Mutations in a minibinder against a XerD-like tyrosine recombinase

The target was the Tyr recombinase domain of the XerD-like tyrosine recombinase from Streptococcus mutans serotype c.

Target sequence: PLLTPAYQEVDLSVLYRKIGDSKGQLIALLIVELGLSPSEIIQLKWENIALEFQVLTIVNEKVMRILEIPQLLLPYLEGEHKAVYLFDNKGEAYSRQWLFQKLNYYLASVDLSQMTAQKLREQYIIKEKNKGTAILDLTRKLGLKSPVTLEKYFKN

Starting binder sequence: SRKRILVKFYISLADIINAQFGDFDKDQQESIVDNIKELGAALRSGDEEEAQKYIDSIAFDLDGEIREELKEAFRKFVEELREEAEESS

Backbone model:
């Protein structure tokens, strides 16, 4: 047994099984597959998603980034969308508290009550590192101004 | 494939613009994002002249070194698209 667990991938395979129509599941997938923050998710608009090119654009704190949309997310994003936001509250964005409530309810329903948005974002980082993504590329993918907060994941 | 060439270009475009993006005011940032959206529409319709127009609009506000990097990236992108089309015909 480990005295101090290394940064390891957790089995999150349940996130990829369709269990009802769940906004919480999509939120979890956006975090673990794209590394989006709660604030970015509630602010994401349909106009920032170009499915035909499989990219989406995020502007946050004067940093712009364009991310490739993983194939597995396409079914959640396809179709005709007349709303402004991906998670649309009658033309306005929801609060971060709404997002956490939806996410935590879903995670509890699939026996992942120990997971949080932060831990899901860590899983995105760990998965990208394990795939060989360089720290500076990951810095850009997360929209960070420097790699400092990522250094702990890349140390031996 | 065409999609891989497009994704690669869009990622490069964002990286290049981001070198200066934070120095722009909100109106210029919104204009750049709008030009990227219109660039996408032009590429969807296969209109290279229109796509060049939006690249030129974005490039106009960039410092010379960044501007030239963007123009070169677009030139290479167009070459890759043309080569892909020829191989598929």
């Amino acid at each position: 047994p480990l005295l101090t667990p290394a940064y390891q991938e957790v089995d999150l395979s349940v996130l990829y099984r369709k269990i009802g129509d769940s906004k919480g599941q999509l939120i979890a997938l956006l975090i673990v597959e794209l590394g989006l923050s709660p604030s970015e998710i509630i602010q994401l608009k349909w106009e920032n998603i170009a499915l035909e090119f499989q990219v989406l654009t995020i502007v946050n704190e004067k940093v712009m980034r364009i991310l490739e949309i993983p194939q597995l997310l396409l079914p959640y994003l396809e179709g005709e969308h007349k709303a402004v936001y991906l998670f649309d509250n009658k033309g306005e964005a929801y609060s971060r508290q709404w997002l956490f409530q939806k996410l935590n309810y879903y995670l509890a329903s699939v026996d992942l009550s120990q997971m949080t948005a932060q831990k899901l974002r860590e899983q995105y980082i760990i998965k990208e590192k394990n795939k060989g993504t360089a720290i500076l590329d990951l810095t850009r993918k997360l929209g960070l101004k420097s790699p400092v907060t990522l250094e702990k994941y890349f140390k031996n | 494939s065409r999609k891989r060439i497009l994704v690669k270009f869009y990622i490069s475009l964002a990286d290049i613009i981001n070198a200066q993006f934070g120095d722009f005011d909100k109106d210029q940032q919104e204009s750049i994002v709008d030009n990227i959206k219109e660039l996408g529409a032009a590429l969807r319709s296969g209109d290279e002249e229109e796509a060049q127009k939006y690249i030129d609009s974005i490039a106009f506000d960039l410092d010379g070194e960044i501007r030239e990097e963007l123009k070169e990236a677009f030139r290479k992108f167009v070459e890759e698209l043309r080569e892909e089309a020829e191989e598929s015909s």

All structures and binding effects described here were predicted by computation, and none was measured in a laboratory.

1. Q29L lowered the predicted affinity relative to the starting design, which remained the reference, meaning the best design so far. Q29, in the binder's second helix, had grazed target K62, whereas leucine found no lasting partner. A polar side chain probably suited this charged edge better.

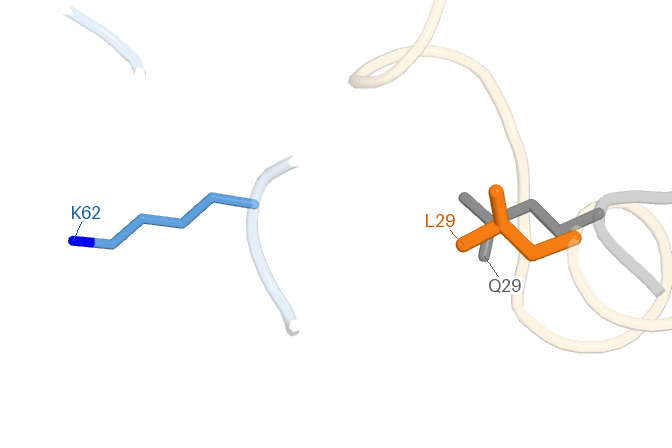
Q29L beside target K62, with the old side chain in gray, the new one in orange and the target's residues in blue. Here and below, any dashes link polar atoms that lie close in one sampled model; the text goes by what most predictions agree on, which may be fewer bonds.

2. With Y10E in place, the binder was predicted to bind worse than the reference. Y10, in the first helix, had rested against target F53, V55 and I66, and the mutant could not be placed reliably on the target. The likely cause was the cost of bringing a charge against this hydrophobic patch.

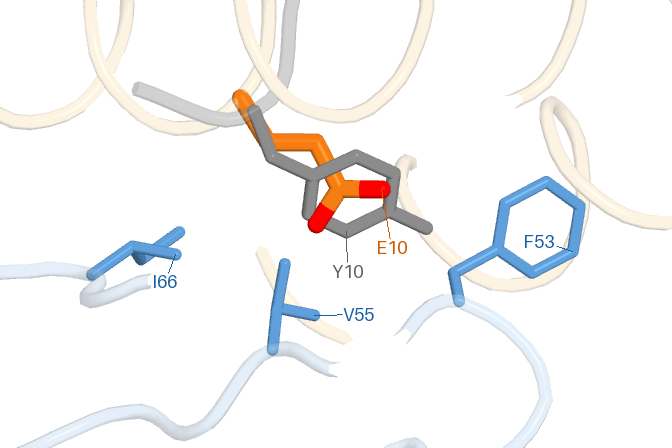
Y10E with target F53, V55 and I66.

3. Following V7R, the modelled complex was about as stable as the reference, and the mutation was not kept. Arginine preserved the first-helix valine's contacts with target V55 and E68, reached Q54 and formed a salt bridge with E68. The cost of ordering and desolvating a long, charged side chain may have offset these gains.

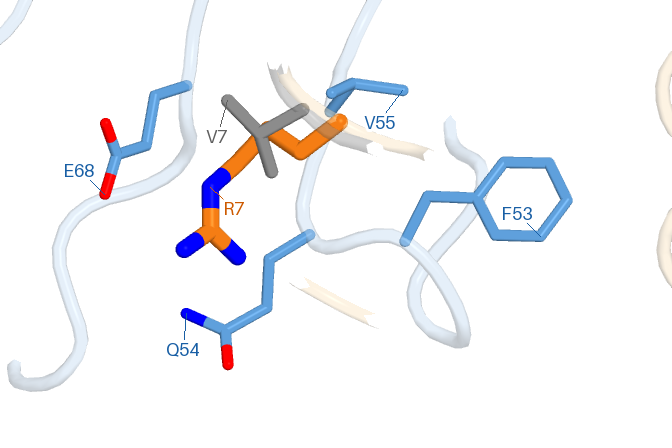
V7R with target F53, Q54, V55 and E68.

4. G40F yielded a binder expected to grip the target less firmly than the reference. G40, in the second helix, had only brushed target F53, while phenylalanine lay against target A50 and V55. The added packing did not explain the loss, although the ring may have crowded the site.

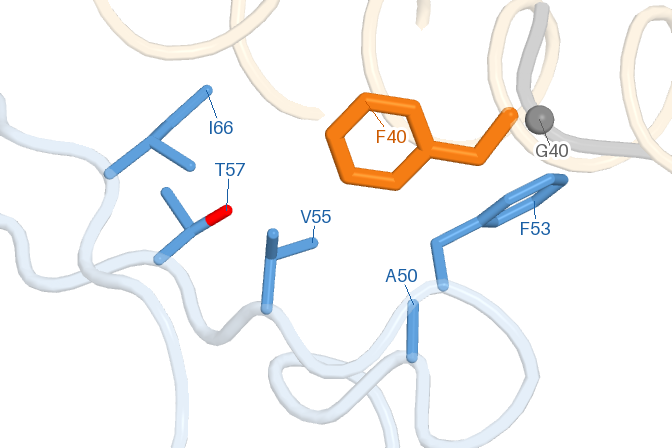
G40F among target A50, F53, V55, T57 and I66.

5. The A14Y candidate had a lower computed affinity than the reference. Tyrosine kept the first-helix alanine's contacts with target R65 and I66, reached M64 and hydrogen-bonded to T57. However, binder Y10 lost its packing against target F53 and V55, and binder I17 parted from target M64. The large ring apparently made its contacts at its neighbours' expense.

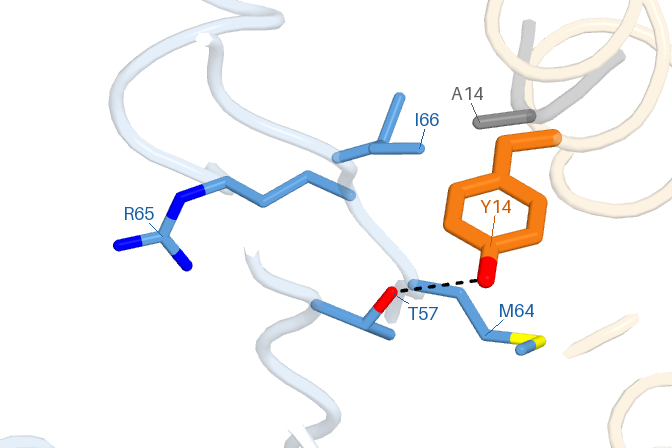
A14Y with target T57, M64, R65 and I66.

6. With F21W in place, predicted binding was far better, and this candidate became the reference. Like the phenylalanine before it, this first-helix tryptophan lay against target V59, K62, V63 and M64, but it also hydrogen-bonded to the backbone of N60 and V63. Binder Q29 gained a hydrogen bond to the backbone of target E61, while binder I36 and R44 lost some packing. Indole offers a broad hydrophobic face and an NH donor, which plausibly suited a site combining nonpolar side chains with accessible backbone.

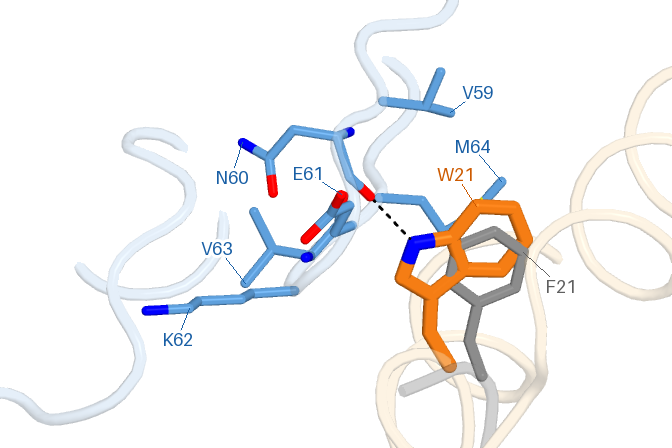
F21W with target V59, N60, E61, K62, V63 and M64.

7. Following D15S, the complex was predicted to be about equally stable, and the F21W reference stood. D15, in the first helix, had formed a salt bridge with target R140, which serine scarcely reached. The ion pair seemed to contribute little overall, as is common where water competes for both charges.

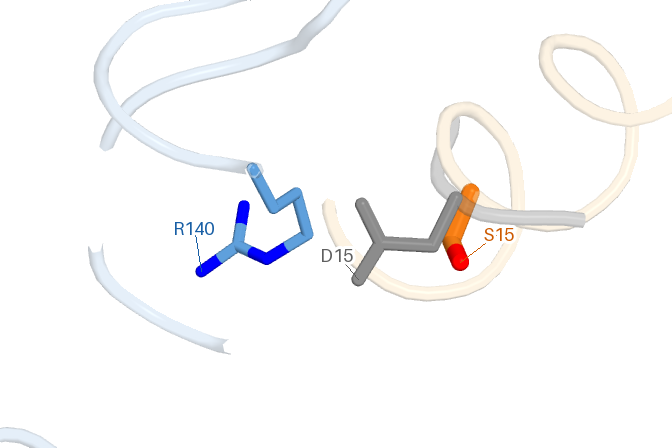
D15S beside target R140.

8. V7H+A14L+N18W gave a binder with a far weaker predicted grip than the reference. On the first helix, V7 had met target V55 and E68, A14 had fitted against target R65 and I66, and N18 had hydrogen-bonded to the backbone of target M64. No dependable arrangement of the mutant complex emerged. Added bulk may have kept the helix from seating, but no single mutation could be blamed.

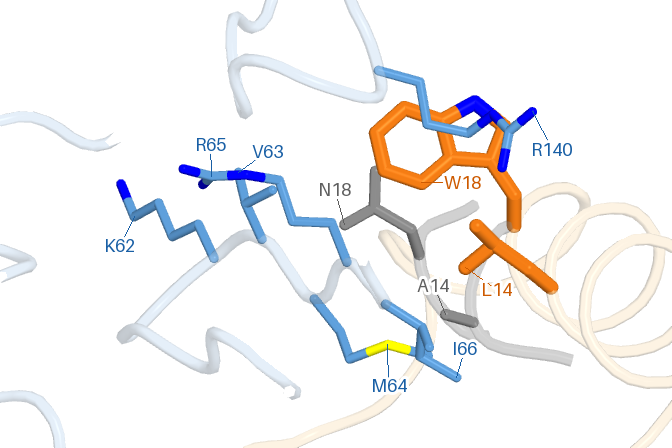
A14L and N18W with target K62, V63, M64, R65, I66 and R140.

9. The computed affinity of R4H+I11K+I17L fell far below that of the reference. Within the first helix, H4 lost the arginine's salt bridge to target E68, while L17 maintained the packing against target M64. I11 had lightly touched target I66, and K11 only skimmed I66 and E68. A charge beside nonpolar I66 may have been costly, though the individual effects were not separated.

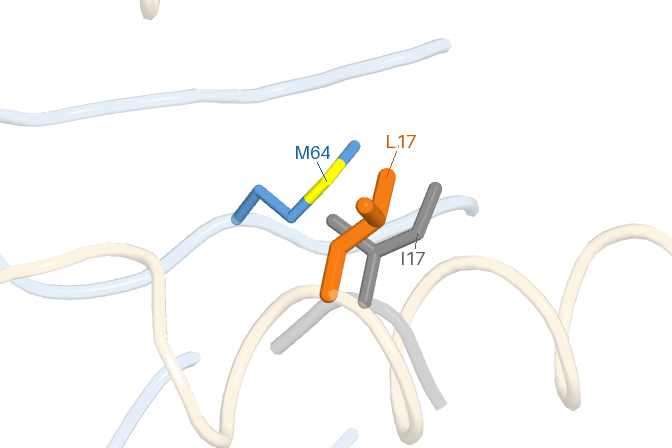
I17L beside target M64.

10. With D15E+W21T+R44N, the binder was expected to bind far worse than the reference. E15 and N44 lacked the former salt bridges to target R140 and E52, T21 retained none of the tryptophan's steady contacts, and the binder shifted on the target. Since the R140 bridge had seemed dispensable and F21W had helped greatly, removal of the indole was the leading suspect.

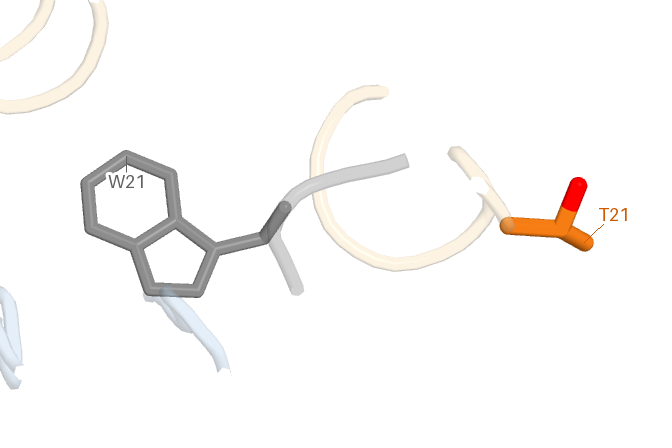
W21T, with the old binder laid onto the new pose and no target residue near enough to draw.

11. Following A14L alone, the modelled complex was far less stable than the reference. Leucine added target M64 to the alanine's contacts with R65 and I66, while binder R4 lost its salt bridge to target E68. Together with A14Y, this suggested that the helix approached the target too closely here to accommodate a large side chain comfortably.

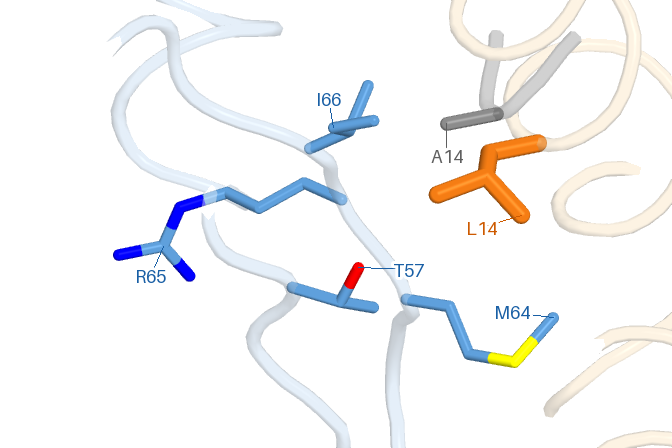
A14L with target T57, M64, R65 and I66.

12. K3I+V7A+A14L produced a binder predicted to hold the target far less firmly than the reference. The mutations removed the first-helix lysine that had hydrogen-bonded to target Q54 and shortened the side chain facing target V55 and E68. The candidate's placement was too uncertain to assign new contacts. A14L, damaging alone, could have accounted for the result, so little was learned about the other two.

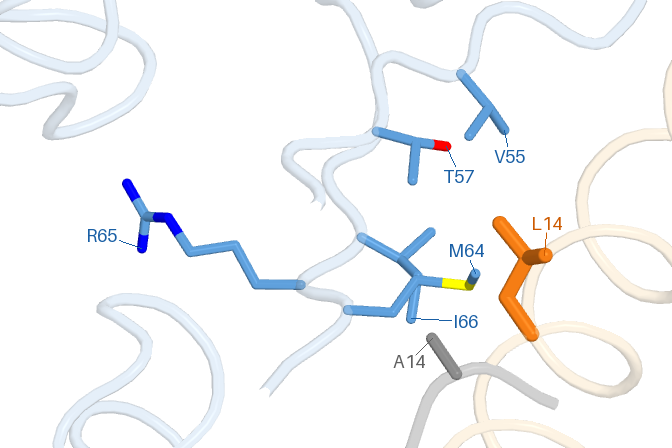
A14L with target V55, T57, M64, R65 and I66.

13. The V7G candidate had a higher predicted affinity and became the reference, carrying F21W with it. Valine had pressed against target V55 and E68, whereas glycine only grazed F53 and V55. Binder I11 now settled against target V55, and binder K3 against target E52 and F53. K3 gave up its hydrogen bond to target Q54, and binder R4 its bridge to target E68. Removing the side chain perhaps let the helix seat differently, although the neutral V7R result argued against a simple rule of size.

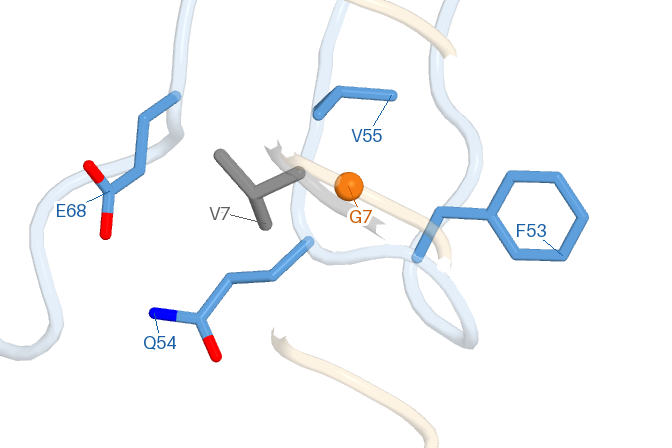
V7G with target F53, Q54, V55 and E68.

14. With K3A+F24L+V33M, computed binding was about the same, and the reference was retained. A3 surrendered most of the lysine's contact with target E52, F53 and Q54, and loop position 24 had no steady target partner before or after. In the second helix, V33 had brushed target M64, while M33 leaned on target V59. The changes may have cancelled, or each may have mattered little.

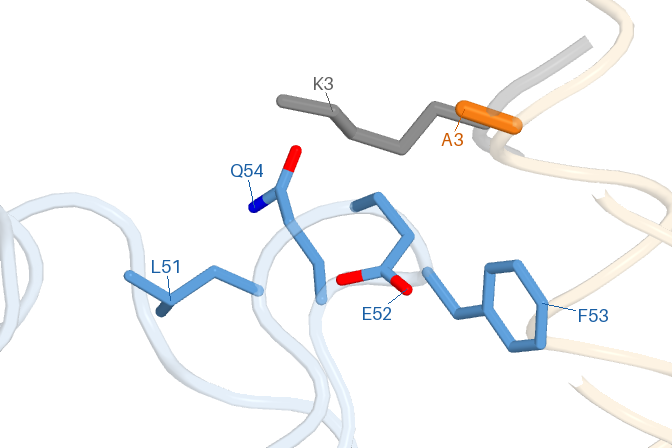
K3A with target L51, E52, F53 and Q54.

15. Following E30K, the predicted stability of the complex was essentially unchanged, and the mutation was dropped. Neither side chain at this second-helix position engaged the target consistently, which probably explained why reversing the charge was tolerated.

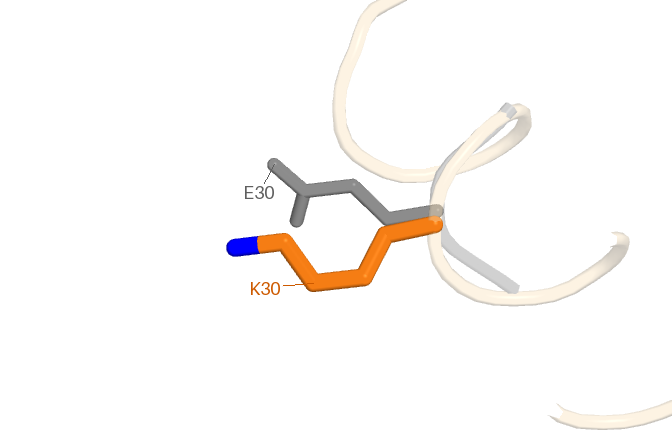
E30K, with no target residue near enough to draw.

16. K3Q+G7K+N18Q yielded a far weaker modelled grip than the reference. Q3 exchanged the lysine's packing for a hydrogen bond to the backbone of target E52, K7 formed a salt bridge with target E68, and Q18 preserved the bond to the backbone of target M64. Meanwhile, binder I11 came away from target V55, and binder A14 and I17 from target M64. The new polar contacts apparently could not repay the lost hydrophobic packing.

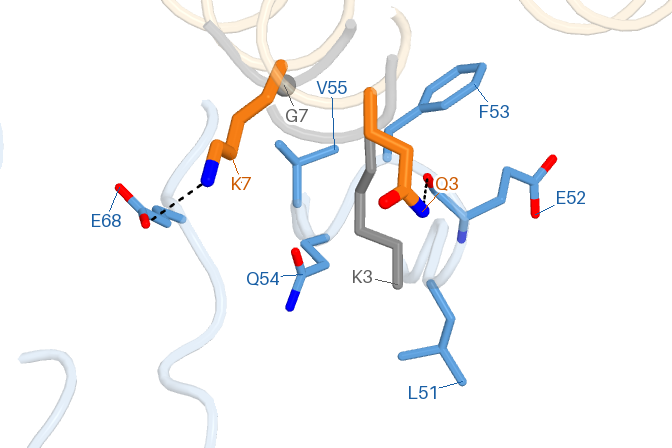
K3Q and G7K with target L51, E52, F53, Q54, V55 and E68.

17. L6K+Y10L+K37I raised the predicted affinity above that of the reference, and all three mutations were kept. In the first helix, K6 lay against target F53 as leucine had, presumably through its aliphatic stem, and L10 retained the tyrosine's contact with F53 but not with I66. In the second helix, I37 replaced a salt bridge to target E47 with packing against the same residue. Binder W21 regained its hydrogen bond to the backbone of target V63, which had lapsed in the reference, while binder K3 lost its packing. These contacts did not clearly explain the gain, and no mutation could be credited alone.

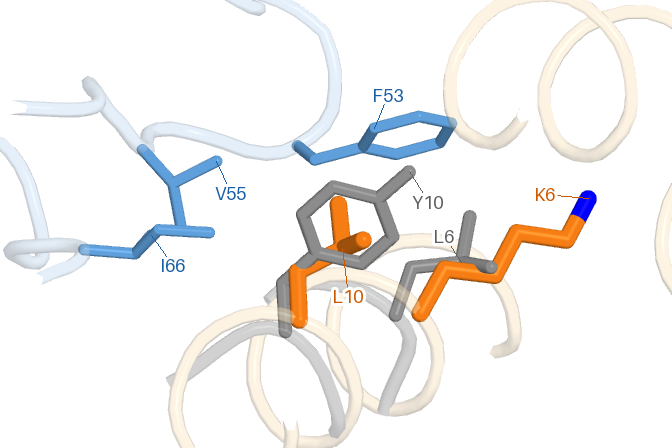
Y10L and L6K with target F53, V55 and I66.

The best design overall was this last candidate, L6K+V7G+Y10L+F21W+K37I relative to the starting binder, and it was predicted to bind far better than that binder.

Final sequence: SRKRIKGKFLISLADIINAQWGDFDKDQQESIVDNIIELGAALRSGDEEEAQKYIDSIAFDLDGEIREELKEAFRKFVEELREEAEESS

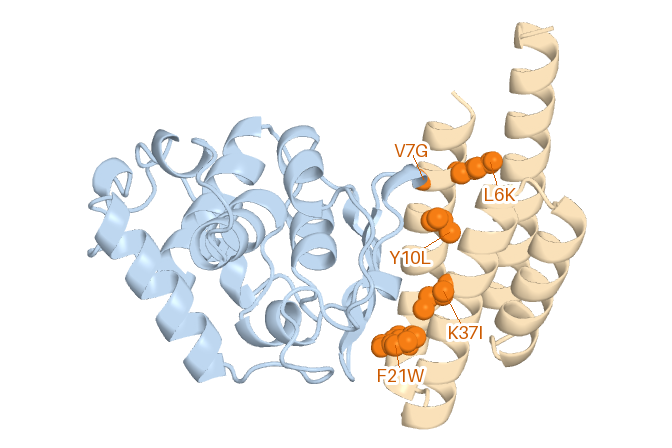
The whole final complex, with the target in pale blue, the binder in pale orange and the side chains that differ from the start as orange spheres.

The predictions favored a binder whose first helix lay closely along target F53, V55, M64 and I66. The clearest preference was for tryptophan at binder position 21, joining aromatic packing to hydrogen bonds with the target backbone. Alanine was preferred at 14 and glycine at 7. Binder L10, I11 and I17 supplied hydrophobic packing, and N18 and Q29 offered polar groups to the target backbone. From the second helix, I37, L43 and R44 met target E47, F53 and E52, respectively, although their separate contributions were not established.

The predictions disfavored bulky residues at binder positions 14 and 40, glutamate at 10 and leucine at 29. They gave little reason to pursue salt bridges to target E68 or R140, and they weighed against adding contacts at the expense of the first helix's existing hydrophobic fit.